The target is a putative toxin-antitoxin system toxin component, PIN family, from a Lysobacter species.

Target sequence: MAHQRGEPARGHAVTPPRLVLDTQVWLDLLVFDDPRVDALRTALQEGAAVALMDPRMHAELVRVLGYPALSLDAARAAAVARDASLLSQRVDLPDPVPAGLPRCRDPDDQMFVELAIIARVDALLSRDRALLRMARRLRREGIDVLEPADWRAAAAPQISKR

Starting nanobody, numbered sequentially: QVQLQESGGGSVQAGGSLRLSCVASGSISSILITDWYRQAPGKQRELVAGIDIADWTYYGDFVKGRFTISRDNAKNTVYLQMDSLKPEDTAVYYCAADIVTLGGTHEKYWGHGTQVTVSS

The two are predicted to dock like this:
Amino acid sequence: MAHQRGEPARGHAVTPPRLVLDTQVWLDLLVFDDPRVDALRTALQEGAAVALMDPRMHAELVRVLGYPALSLDAARAAAVARDASLLSQRVDLPDPVPAGLPRCRDPDDQMFVELAIIARVDALLSRDRALLRMARRLRREGIDVLEPADWRAAAAPQISKR
Amino acid sequence: QVQLQESGGGSVQAGGSLRLSCVASGSISSILITDWYRQAPGKQRELVAGIDIADWTYYGDFVKGRFTISRDNAKNTVYLQMDSLKPEDTAVYYCAADIVTLGGTHEKYWGHGTQVTVSS
């Protein structure tokens, strides 16, 4: 991981929100082309939001891309994985992660909670009830838990009178 | 019908280098992830390094920059370059891969392992 990060605050502009997306949201964006996530897709493509991803999440996405139900050949699976990488910022968490973090009822989803808290993201996006159930707990950490269809880009300052 | 075959193990003095190879063969449609694991006597198997289909690489914390994983897709081969070897790196090293077969099966496959011995 490159050590250089931390962009300086843009003048009066708002820093792009930092997000964690679960695996299904990545599939909605990149495999299913789901129109309900068009605002999220546009924001990520334009840099109006930043998705964070660690190697555990990337490996899960890659494994899921091999599931027969998706019917992706090797070239398409590689392209989706590369697009997810290009749309995200890699974060490498400590191993082991610090003790005492909030626990998700589904252990397969714990990695998303861990990255969201340790990296201090603005939102965790998921359609999974186990993650959505944690919304109140994560709000105490300053993290919104939302369905991806409900996510909106922050409004930019407007200068015009209408 | 998929097989993984490790090679390149052996004995080396501390501070030395070895290069392991893992060749995948059989009725393969795609190789999603290839990992190296190791297991020393009396210890649990632990992840050493991995590389995925999008060329993300990752390493166990104990590696501390001493090992490098790479891939040659034309040969279905993944390499582990091990530099600055220490006696505590002595273990059997296993290649494992998540593979989709031409028959549509998605499974994890393991090689038989190759011994690495690092002497003081």

All structures and binding effects here are computed, and however reasonable they look, none has been measured.

## Variant 1: L32I

Problem: The binder's L32, in CDR1, rests against target V62. How does L32I alter the interaction?

Solution: The predicted interaction is greatly diminished, so the starting design remains the baseline. I32 still meets V62, and binder D35 and Y58 pick up contacts with target R63, but binder S30 leaves target A74. Isoleucine branches closer to the backbone, which may reshape the loop.

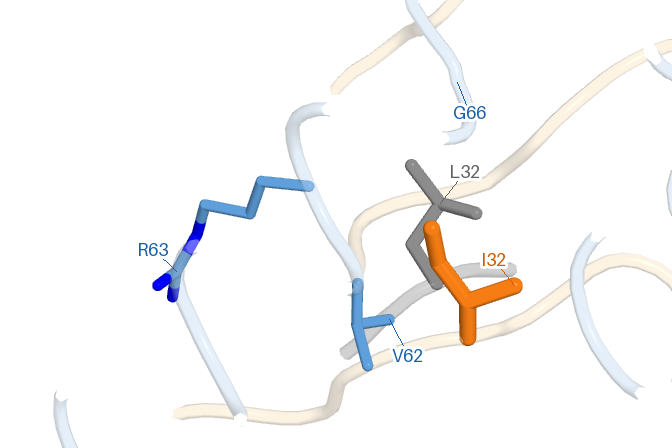
L32I beside target V62, R63 and G66, with the old side chain gray, the new one orange and the target's residues blue. In every panel, a dashed line is a polar contact in that particular model; a bond that most other predictions lack is treated as absent in the text.

## Variant 2: H106L

Problem: In CDR3, H106 lies against target R63, G66 and Y67. Would H106L make the binder better?

Solution: Probably, yes: predicted binding improves, and the edit joins the baseline. L106 keeps G66 and Y67 but loses R63 in this model. The contacts do not explain the gain, though histidine's ring may be an awkward fit here.

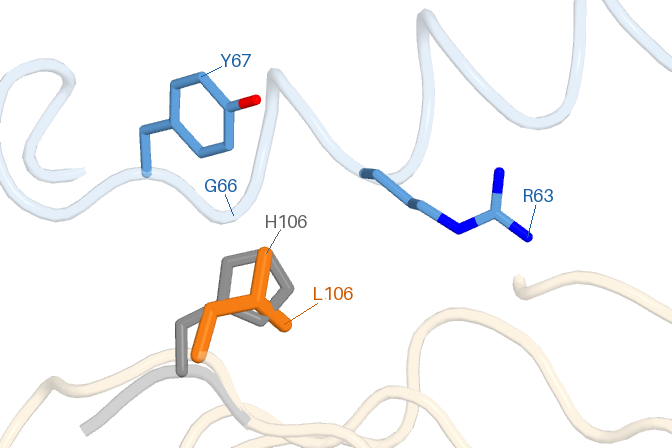
H106L with target R63, G66 and Y67.

## Variant 3: I33F

Problem: I33, in CDR1, sits on the target's helical residues A59, V62 and R63. Does the I33F variant bind less well than the baseline?

Solution: Yes, far less well by prediction, and it is dropped. F33 touches the same residues, but binder Y58, D61 and D98 lose their packing against target P55, D95 and R63, respectively. The bulky ring may prop the surfaces apart.

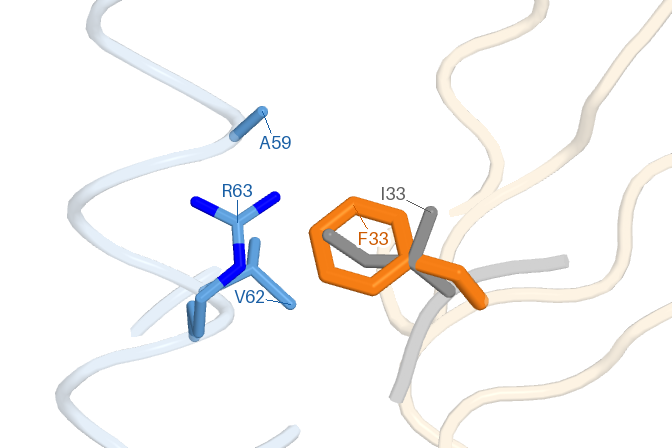
I33F with target A59, V62 and R63.

## Variant 4: W56Q

Problem: W56, in CDR2, covers target M53, D54, P55, H58, S85 and R90, and hydrogen-bonds to S85. Is the binder weaker or stronger with W56Q?

Solution: Much weaker, as modelled, so W56 stays. The variant cannot be placed reliably on the target. A flexible, polar glutamine probably cannot replace the broad face of a ring.

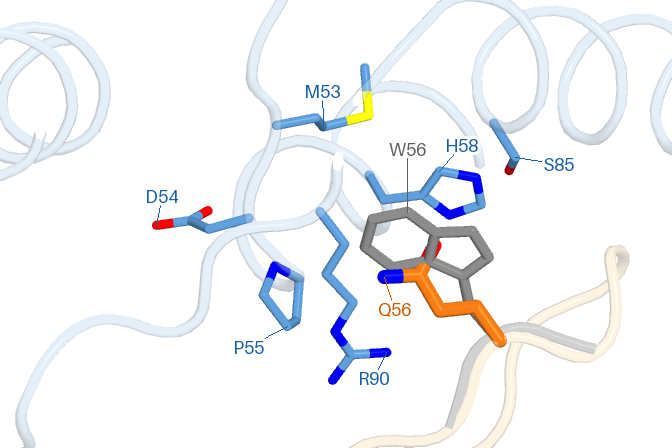
W56Q, laid onto the earlier design's pose, with target M53, D54, P55, H58, S85 and R90.

## Variant 5: T105S

Problem: T105, in CDR3, has no consistent contact with the target. How does T105S alter the interaction?

Solution: The computed interaction is enhanced, and the baseline becomes H106L/T105S. S105 only grazes target P68, hardly enough to explain the gain. Losing a methyl group may let the loop settle more easily.

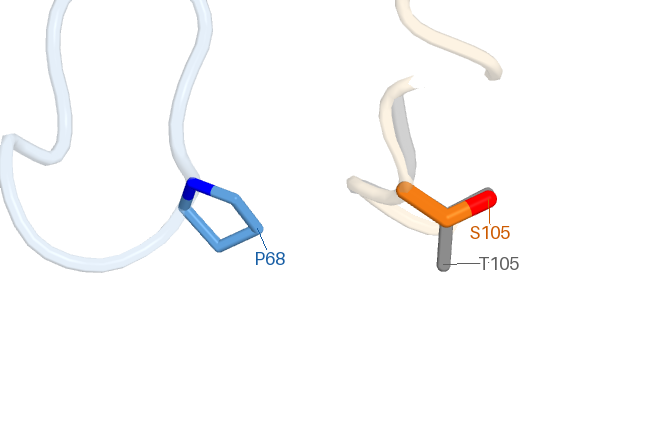
T105S near target P68.

## Variant 6: L32I

Problem: With CDR3 edited, binder L32 still leans on target V62. Would L32I make this baseline better?

Solution: Probably not; predicted binding looks much worse, and L32 is retained. I32 reaches both V62 and G66, but binder I33 loses target V62 and binder W56 no longer packs against target S85. In both backgrounds, the earlier branch seems to disturb contacts elsewhere.

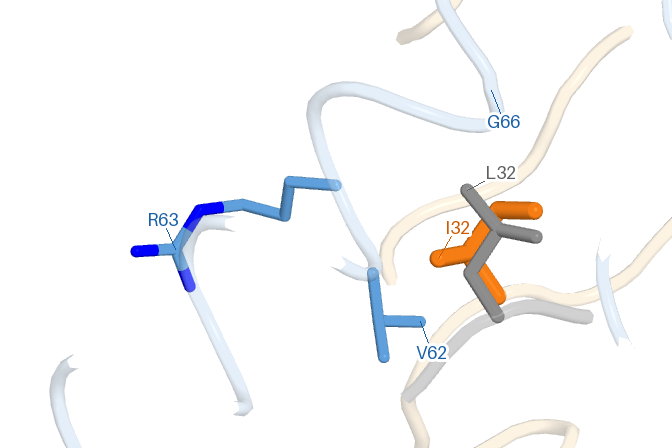
L32I with target V62, R63 and G66.

## Variant 7: W56Y

Problem: Binder W56 spans the target patch around P55, H58 and R90, with its hydrogen bond to S85. Does the W56Y variant bind less well than the baseline?

Solution: No, it is predicted to bind better, and the edit is carried forward. Y56 keeps only P55, H58 and R90, giving up the hydrogen bond. Binder L32 gains target R63, while binder A54 moves from target A81 to A78. Tyrosine plausibly preserves the essential aromatic face while letting the loops seat better.

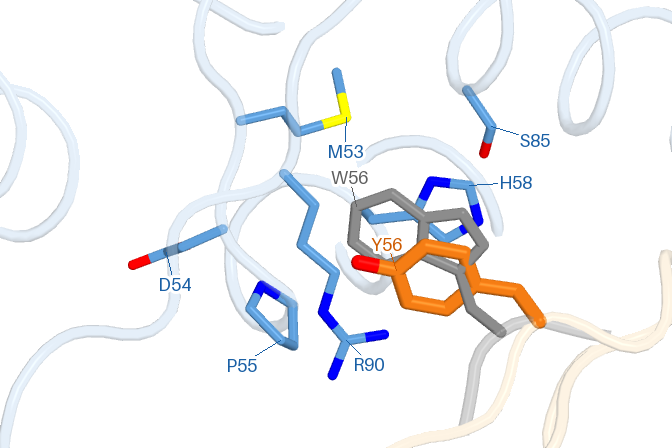
W56Y with target M53, D54, P55, H58, S85 and R90.

## Variant 8: Y56H

Problem: The binder's Y56 now lies against target P55, H58 and R90. Is binding weaker or stronger with Y56H?

Solution: Far weaker, by prediction, and Y56 stays. No dependable arrangement of the complex emerges. Histidine is aromatic too, but perhaps too small and polar for this patch.

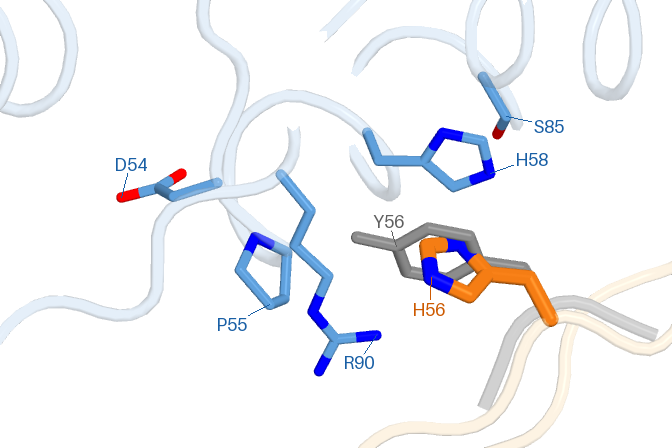
Y56H, laid onto the earlier design's pose, with target D54, P55, H58, S85 and R90.

## Variant 9: I53F

Problem: I53, in CDR2, nestles against the target's helical A74 and A78. How does I53F alter the interaction?

Solution: The modelled interaction is sharply diminished, and the edit is discarded. The binder's position becomes uncertain. These small alanines let a side chain come close to the helix, where a rigid phenyl ring may not fit.

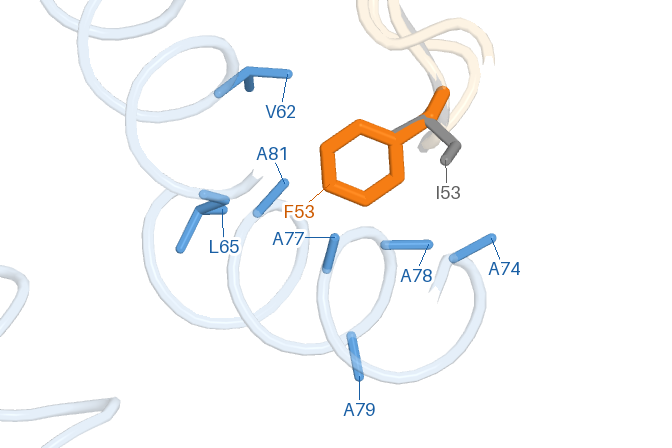
I53F, laid onto the earlier design's pose, with target V62, L65, A74, A77, A78, A79 and A81.

## Variant 10: D98V

Problem: D98, in CDR3, touches target R63 and forms a salt bridge with it. Would D98V make the binder better?

Solution: Probably not; the prediction is far worse, so D98 remains. The variant finds no convincing binding position. Valine cannot pair with the arginine's positive charge, and losing that pairing is the likely cause.

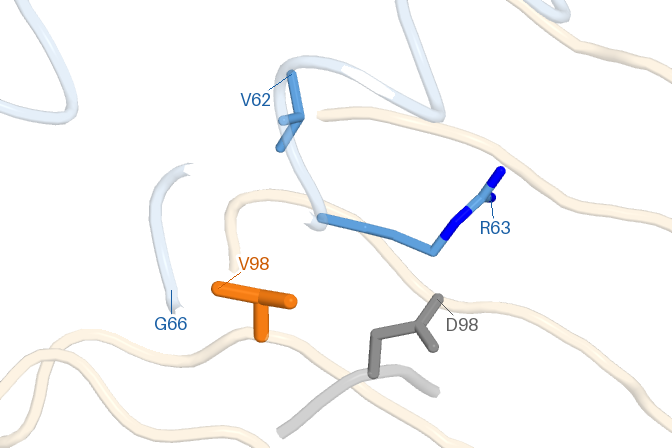
D98V with target V62, R63 and G66.

## Variant 11: L106I

Problem: In the current baseline, binder L106 contacts target R63, G66 and Y67. Does the L106I variant bind less well?

Solution: No, it is expected to bind about as well, and the baseline stands. I106 keeps R63 and Y67, while binder L32 trades target V62 for G66. This position appears to tolerate either branching pattern.

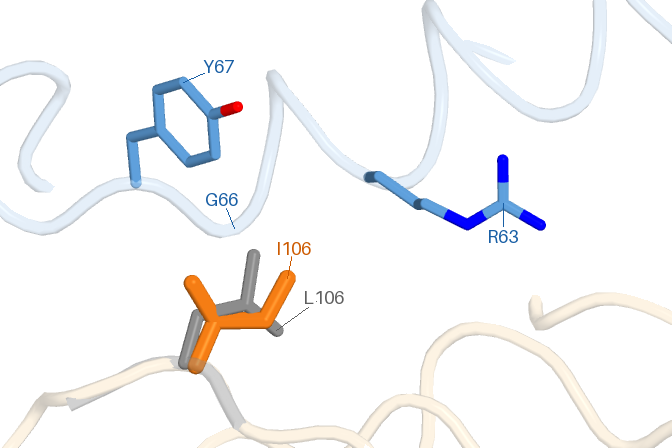
L106I with target R63, G66 and Y67.

## Variant 12: I28V

Problem: I28, in CDR1, makes no lasting contact with the target. Is the binder weaker or stronger with I28V?

Solution: Neither: predicted binding is about the same, and I28 is kept. V28 also stays clear of the target, so trimming one carbon presumably matters little.

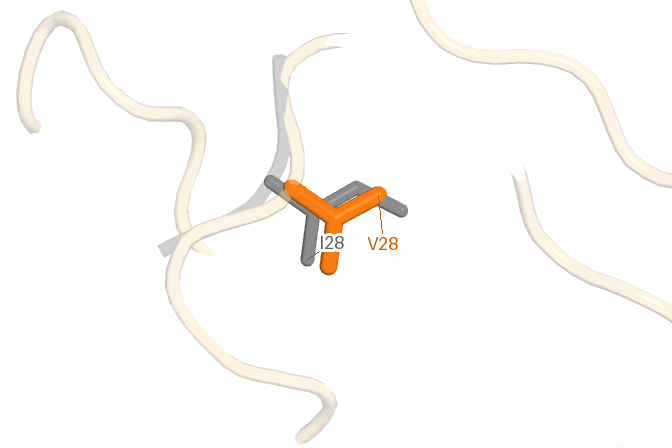
I28V, with no target residue close enough to draw.

## Variant 13: L106N

Problem: Binder L106 offers a nonpolar surface to target R63, G66 and Y67. How does L106N alter the interaction?

Solution: It leaves the predicted interaction essentially unaltered, and L106 stays. N106 touches G66 and hydrogen-bonds to the backbone of R63 and G66. Binder L32 shifts from target V62 to G66, and binder A54 gains target R82. The hydrogen bonds may offset lost packing, so this position need not be hydrophobic.

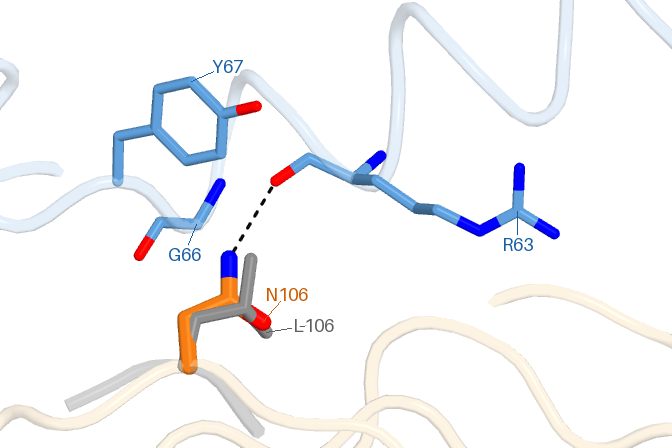
L106N with target R63, G66 and Y67.

## Variant 14: Y56Q

Problem: Binder Y56 presents its ring to target P55, H58 and R90. Would Y56Q make the binder better?

Solution: Probably not; computed binding looks much worse, and the edit is dropped. Glutamine again leaves the complex without a trustworthy model. With tryptophan and tyrosine ahead of histidine and glutamine, the patch seems to need a large aromatic surface.

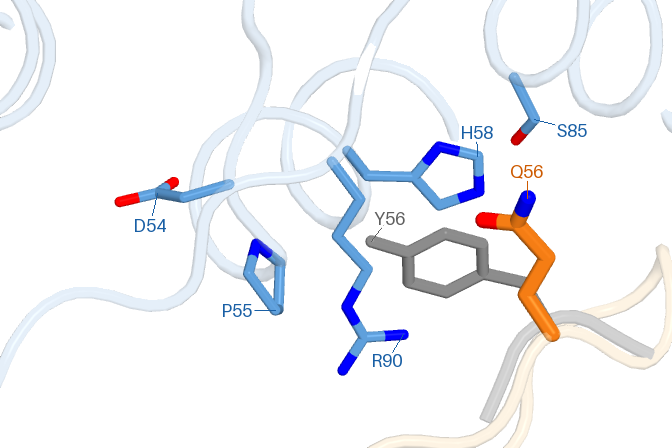
Y56Q, laid onto the earlier design's pose, with target D54, P55, H58, S85 and R90.

## Variant 15: I53L

Problem: Binder I53 still rests on target A74 and A78. Does the I53L variant bind less well than the baseline?

Solution: No, about as well by prediction, so the baseline is unchanged. L53 touches both alanines. Leucine matches isoleucine in size, and the site seems to accept either where it does not accommodate phenylalanine.

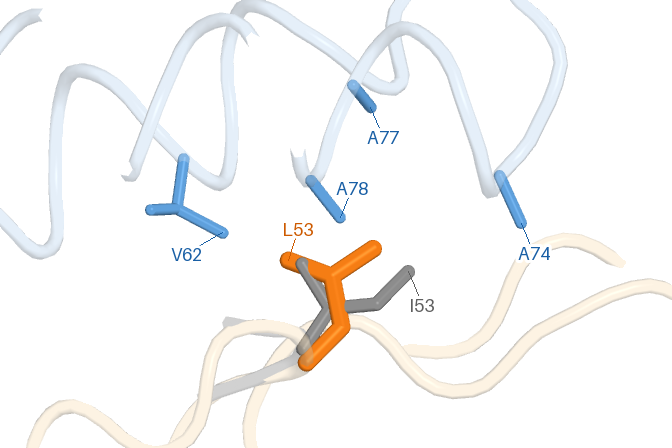
I53L with target V62, A74, A77 and A78.

## Variant 16: D52Q

Problem: D52, in CDR2, hydrogen-bonds to target H58 and touches target V62. Is the binder weaker or stronger with D52Q?

Solution: Much weaker, according to the prediction, and D52 is retained. The binder shifts, and Q52 holds no consistent target contact. Binder L32, I53 and A54 lose target R63, A74 and A78, respectively. The short aspartate probably anchors CDR2 to H58 in a way the longer, neutral glutamine cannot.

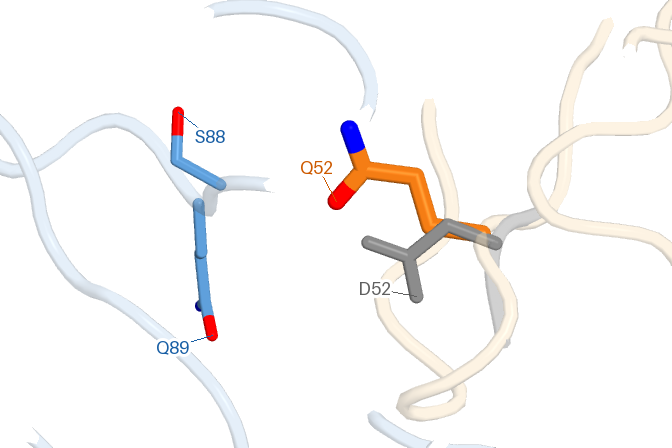
D52Q, with the old binder laid onto the new pose, near target S88 and Q89.

## What the predictions favor

The best design carries W56Y/T105S/H106L. Its interface is modelled with confidence, and it is predicted to bind far better than the starting nanobody.

Final sequence: QVQLQESGGGSVQAGGSLRLSCVASGSISSILITDWYRQAPGKQRELVAGIDIADYTYYGDFVKGRFTISRDNAKNTVYLQMDSLKPEDTAVYYCAADIVTLGGSLEKYWGHGTQVTVSS

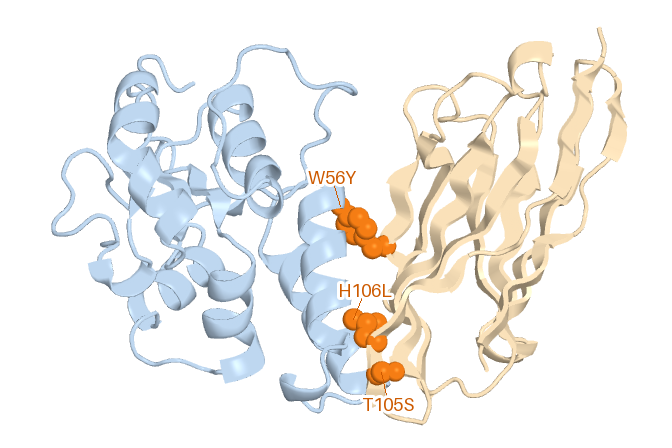
The final complex, with the target pale blue, the binder pale orange and the side chains that differ from the start as orange spheres.

The predictions favor a large aromatic at binder position 56, tyrosine ahead of tryptophan, against target P55, H58 and R90. They also favor two aspartates: binder D52 hydrogen-bonding to target H58, and binder D98 pairing with target R63.

The target's helices appear to suit medium aliphatic side chains: leucine at binder position 32 and isoleucine at 33 around target V62, and either at 53 against target A74 and A78. In CDR3, serine is preferred to threonine at 105, while 106 accepts leucine, isoleucine or asparagine about equally, with leucine ahead of histidine.

The edits to avoid, on these predictions, are isoleucine at 32, phenylalanine at 33 or 53, histidine or glutamine at 56, glutamine at 52 and valine at 98.